# Minibinder substitutions against ribonucleoside-diphosphate reductase 1 subunit beta

The starting design is a helical, 73-residue minibinder that lies across several helices of its target, ribonucleoside-diphosphate reductase 1 subunit beta. All structures and binding outcomes here are computed, and none has been measured.

Target: MPEHEKHIFISNLKYQTLLDSIQGRSPNVALLPLISIPELETWVETWAFSETIHSRSYTHIIRNIVNDPAVVFDDIVTNEQIQKRAEGISAYYDELIEMTSYWHLLGVGRHTVNGKTITVNLRELKKKLYLCLMSVNALEAIRFYVSFACSFAFAERELMEGNAKIIRLIARDEALHLTGTQHMLNLLRSGVDDPEMADIAEECKQECYDLFVQAAQQEKEWADYLFRDGSMIGLNKDILCQYVEYITNIRMQAVGLDLPFQTRSNPIPWINTWLVSDNVQVAPQEVEVSSYLVGQIDSEVDTDDLSNFQL

Starting design: SKRRLIIFSLKLIHFIEEGLLTKEQAIARGTKRLRKSLPPRKAEYFVRQFKGARSDAQLVQRVERLIAWLRTQ

Co-folded model of the target and the binder:
Amino acid sequence: MPEHEKHIFISNLKYQTLLDSIQGRSPNVALLPLISIPELETWVETWAFSETIHSRSYTHIIRNIVNDPAVVFDDIVTNEQIQKRAEGISAYYDELIEMTSYWHLLGVGRHTVNGKTITVNLRELKKKLYLCLMSVNALEAIRFYVSFACSFAFAERELMEGNAKIIRLIARDEALHLTGTQHMLNLLRSGVDDPEMADIAEECKQECYDLFVQAAQQEKEWADYLFRDGSMIGLNKDILCQYVEYITNIRMQAVGLDLPFQTRSNPIPWINTWLVSDNVQVAPQEVEVSSYLVGQIDSEVDTDDLSNFQL
Amino acid sequence: SKRRLIIFSLKLIHFIEEGLLTKEQAIARGTKRLRKSLPPRKAEYFVRQFKGARSDAQLVQRVERLIAWLRTQ
């Protein structure tokens, strides 16, 4: 594998791992305190568990690809491209968690905390919830899918096939989470459970639009970083940027936003074979357990055996 | 920034829980980052908390306390 393609593969893996770390704890911390419906609580807990299983999957890939995982940590936490993307997502989580904490501790009203006036307002809390869910939707619907395109481009060339099997199952889970998050956002925007949410959704419409457009722009800048030393066979900066625009339009339409880009066909139609698996052999949770067991059994084999990984 | 320290800390937990960093490697990285990112008194408080952890699970709990504190600041 050429060095510039190793750069693409490893950088993509670092990005996937960071996004997954944000998603592993943050939904439970941010969302569970606000949910009073047992069915929704179960869904959020199941979602967070799946993200933890994805974390173990990325860990398995790291252990089989890189000699020293500590270098991967150091690269992630110092990489300005990765860090600036993570800050945007983290901000929405942090703001929701902070307001929820003030609400639970102090109640609705105006308070003084460390000499600063804090106003706890349930309408503002609902707004922060809606914006947080939109931010998470953009992460799952755009950022992960752009990353999956990079992963599957290697598999189109029959490279890293063990990685592709793992990523395919992660992508199946992300599609379920994405659909659930879209449904939740659409219910909130409809106002059927709470008419105030319909007003908040309309009020937030421009900020949500800008949030998705900014995510798309950051993914285009990420493509510049990935392909800085050259393109890979079957994927380049221009094609990946066209996919970013294609998927962004679809995802924004799904949550009731205006479309920012000229509608185009999918520039990488081959990705649909990887994203839509007709042969689901095990549940995602069962695959992660099987992956772990096989990884322990196969720990004595070299990296080439990833292509023969069976679930 | 506090946001970047939260992101660092979430990643540290991930790598500890998955065995990608040893407890000692995680403490070393946490110590360096805390001393860069926080005032000395606060940094040394959390550094002592990290160094006092006797297990990966205890270290994770102490990193979680840092995250919770950062989110209220």

The binder's first helix supplies most of the interface. At one end, its R3 and R4 pair with target E95, E80 and E87. In the middle, its F8, K11, L12 and F15 gather around target F73, and at the far end its H14 and E18 meet target S55 and T59. From the fourth helix, binder E64 and R71 form salt bridges with target R25 and D94.

Each design makes one binder substitution in the running best, initially the starting design.

## 1. L10I

The L10I variant looks like a better binder than the running best in the prediction. Leucine, in the first helix, only grazes target S21 and R25, whereas isoleucine settles against S21. Its branch close to the backbone may suit this spot better. Binder R4 also gains contact with target Q83, and binder K11 a hydrogen bond to target T17. L10I is carried forward.

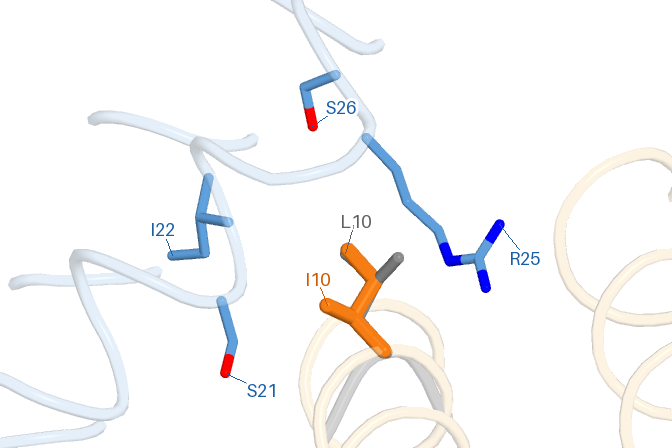
L10I near target S21, I22, R25 and S26, with the old side chain gray, the new one orange and target residues blue. Dashes in these pictures mark polar contacts in a single prediction; some don't hold up in repeat predictions, and the text doesn't count them.

## 2. R4I

For R4I, the computed verdict is strongly detrimental. Arginine forms salt bridges with target E80 and E87 and lies against Q83, while isoleucine only rests on E87. Binder R3 also loses its pairing with target E95. This acidic patch appears to need a long, positive side chain, so R4 stays.

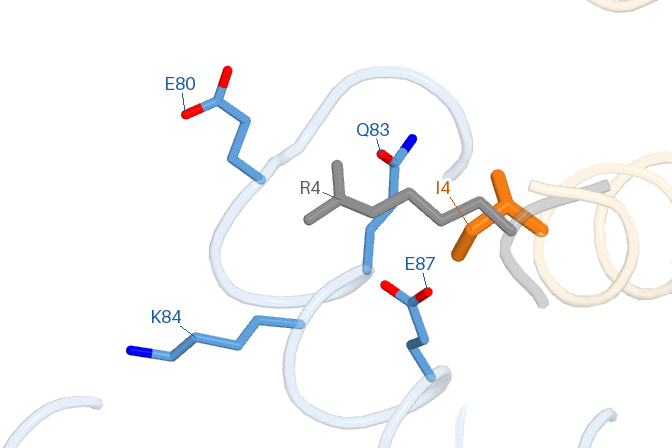
R4I with target E80, Q83, K84 and E87.

## 3. F15W

The predicted interface for F15W is far worse than that of the running best. Phenylalanine nestles against target P69, V72 and F73. With tryptophan the binder shifts its pose, and the new ring instead touches target S36 and hydrogen-bonds to its backbone. The larger ring probably cannot fit the original site. F15 is retained.

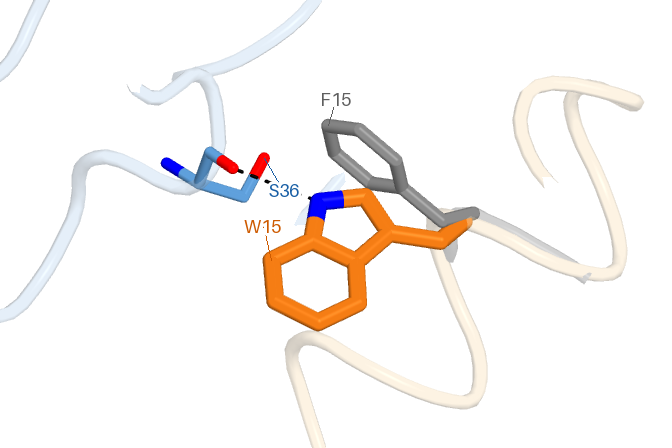
F15W beside target S36, with the old binder laid onto the new pose.

## 4. T72I

T72I is predicted to bind neither better nor worse than the running best. Threonine, near the end of the fourth helix, skims target E98 and Y102. Isoleucine leans on Y102 and adds a hydrogen bond involving the backbone, but these peripheral contacts seem to count for little. The substitution is dropped.

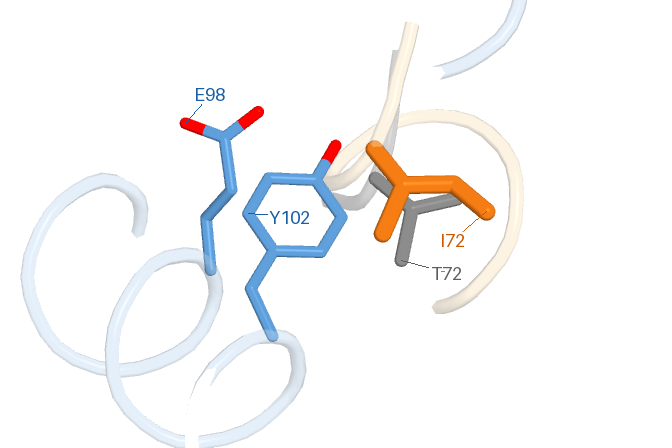
T72I with target E98 and Y102.

## 5. R3I

Modelling finds R3I highly detrimental. Arginine runs along target E87 and A91 and forms salt bridges with D94 and E95; isoleucine keeps only the E87 contact. Nearby, binder S1 loses its hydrogen bond to target E87 and binder I7 its contact with target L18. A short, uncharged residue seems a poor match for this acidic stretch, and R3 remains.

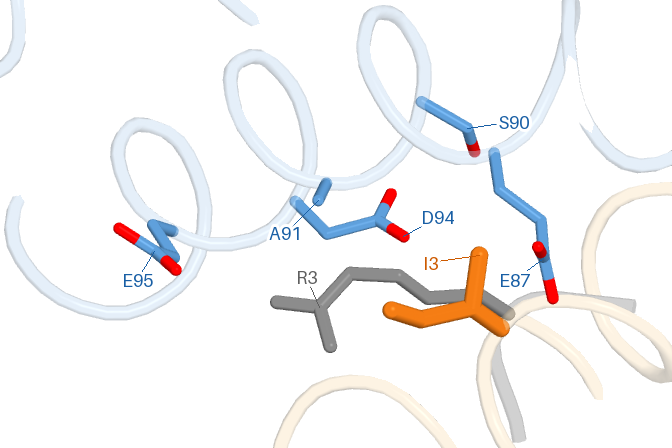
R3I with target E87, S90, A91, D94 and E95.

## 6. I7V

With I7V, the interface is expected to be worse than that of the running best. Isoleucine fills the space among target L18, A86, E87 and S90, while valine, one carbon smaller, reaches only A86. The likely cost is an underfilled hollow, for which a new contact between binder H14 and target S21 does not compensate. I7 is kept.

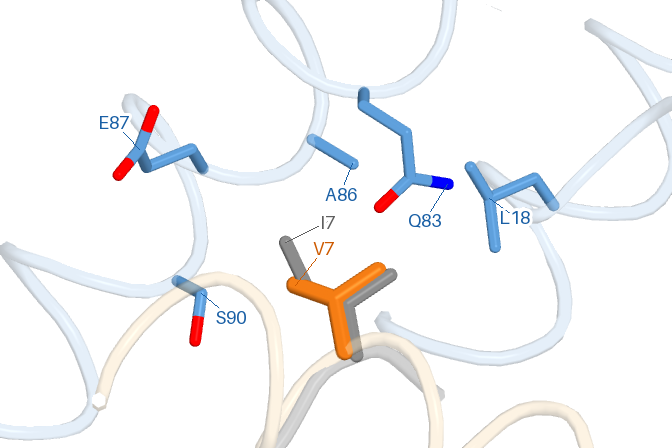
I7V among target L18, Q83, A86, E87 and S90.

## 7. E64Y

The E64Y variant looks like a weaker binder than the running best in the model. Glutamate reaches from the fourth helix to form a salt bridge with target R25, which tyrosine merely brushes. The neutral ring apparently offers little in place of the charge pair, so E64 stays.

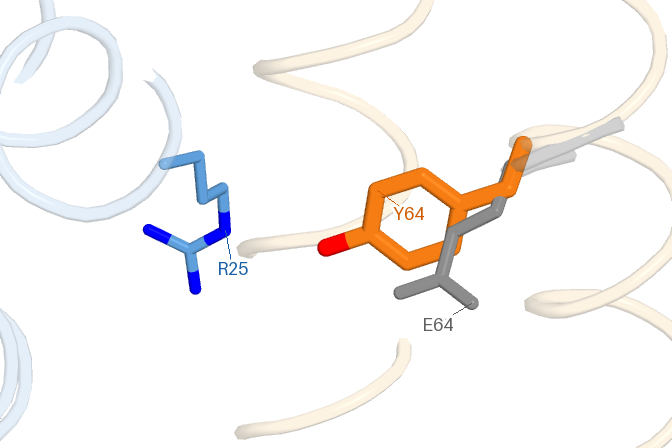
E64Y beside target R25.

## 8. R71M

R71M is computed to do substantial harm. Arginine lies against target D94 and I97 and forms a salt bridge with D94, whereas methionine finds no lasting contact. Contacts also disappear along the first helix, including that of binder I7 with target S90. The charge pair may therefore help seat the whole binder. R71 is retained.

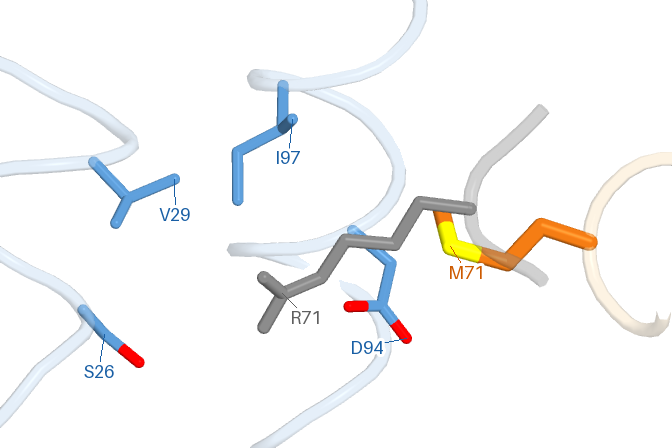
R71M with target S26, V29, D94 and I97.

## 9. R4H

The modelled interface for R4H is much worse than that of the running best. Histidine hydrogen-bonds to target E87 but gives up arginine's salt bridges with E80 and E87. A new hydrogen bond from binder R33 to the backbone of target V77 does not rescue it. Histidine is shorter and mostly neutral, so together with R4I this suggests that polarity without reach and charge is insufficient. R4 stays.

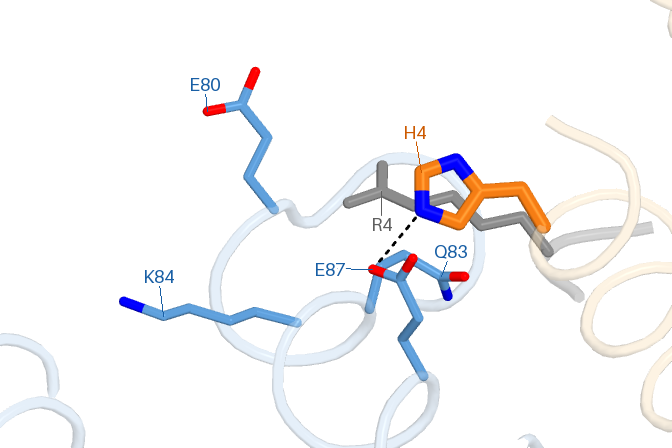
R4H with target E80, Q83, K84 and E87.

## 10. E18D

E18D is predicted to bind better than the running best. At the end of the first helix, aspartate keeps glutamate's contacts with target R56 and T59 and the backbone hydrogen bond to R63, and adds a hydrogen bond to T59. The shorter side chain plausibly places the same charge closer to that hydroxyl. The running best becomes L10I+E18D.

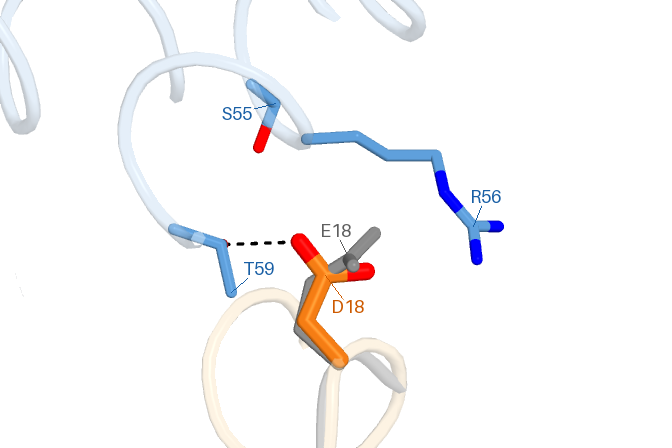
E18D with target S55, R56 and T59.

## 11. K11L

The computed verdict on K11L is beneficial. Lysine hydrogen-bonds to target T17 and S21, but sits among the hydrophobic L18, F73 and I76. Leucine keeps the hydrophobic contacts and gives up the hydrogen bonds, while binder F15 gains contact with target T17 and binder H14 with target S55. Burying lysine's charge probably costs more than its bonds repay. The running best becomes L10I+K11L+E18D.

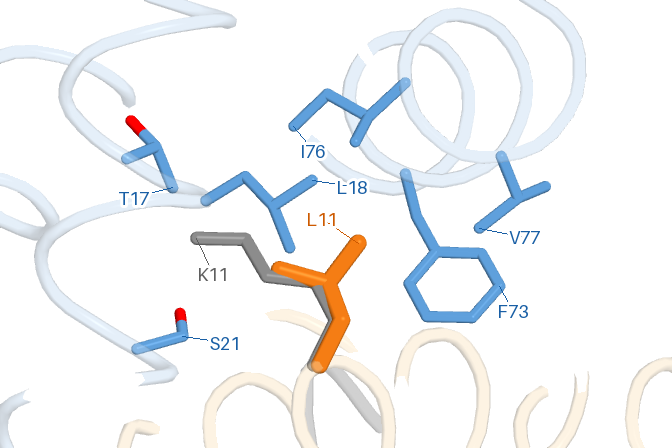
K11L among target T17, L18, S21, F73, I76 and V77.

## 12. R3K

The predicted interface for R3K is about equal to that of the running best. Lysine preserves the contacts with target E87 and A91 but not the salt bridges with D94 and E95. Those bridges alone are thus unlikely to explain the R3I result; length and a positive charge near the acidic surface may be enough. R3 is left in place.

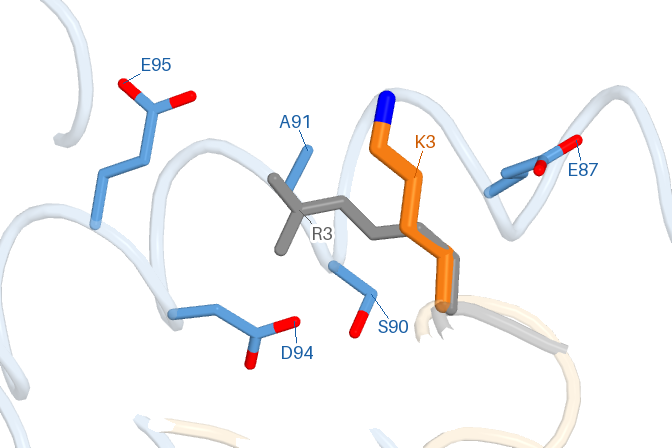
R3K with target E87, S90, A91, D94 and E95.

## 13. E17S

In the model, E17S looks like neither a stronger nor a weaker binder than the running best. Glutamate, in the first helix, forms a salt bridge with target R25, which serine hardly reaches. The contacts do not show why this costs so little, though binder E64 also pairs with R25 and may suffice. The substitution is not adopted.

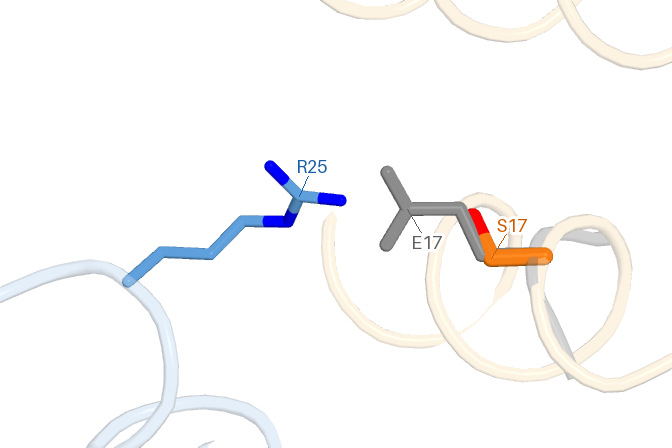
E17S beside target R25.

## 14. F15Q

F15Q is predicted to be severely detrimental. In the running best, phenylalanine touches target T17 and F73; glutamine keeps only F73. Binder H14 and L20 gain contact with target F73, but binder F8 loses it. Taken with F15W, this suggests that the site needs a hydrophobic side chain of about phenylalanine's size. F15 stays.

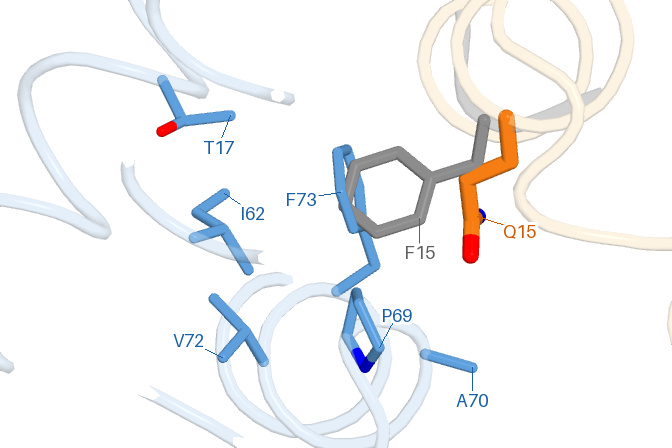
F15Q with target T17, I62, P69, A70, V72 and F73.

## The final design

The best design overall is L10I+K11L+E18D. It is predicted to bind far better than the starting design, and its interface is modelled with confidence.

Final design: SKRRLIIFSILLIHFIEDGLLTKEQAIARGTKRLRKSLPPRKAEYFVRQFKGARSDAQLVQRVERLIAWLRTQ

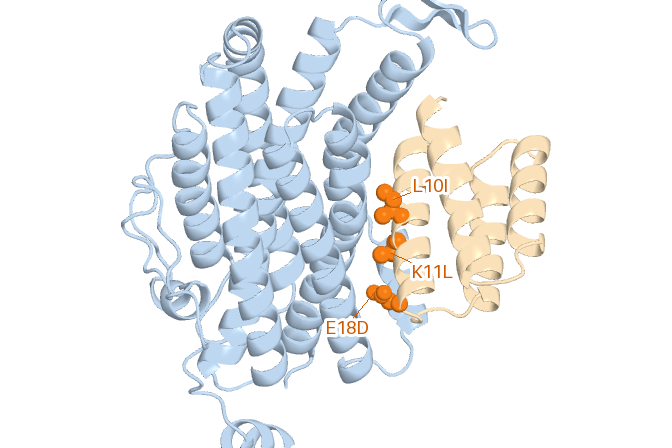
The whole final complex, with the target pale blue, the binder pale orange and the side chains that differ from the start as orange spheres.

## What this target wants

The predictions favor a well-fitted hydrophobic center against target L18, F73 and I76, with isoleucine at binder position 7, leucine at 11 and phenylalanine at 15. Isoleucine at 10 suits target S21. Binder F8, L12 and L21 also meet target F73, but are untested.

Around that center, they favor complementary charge: arginine at binder position 4 for target E80 and E87, arginine at 71 for target D94, arginine or lysine at 3, and glutamate at 64 for target R25. At binder position 18, aspartate is preferred to glutamate beside target T59. Binder positions 17 and 72 tolerate the substitutions tried.

The predictions argue against a smaller residue at binder position 7, a buried lysine at 11, a larger or polar residue at 15, and neutral replacements at 3, 4, 64 or 71.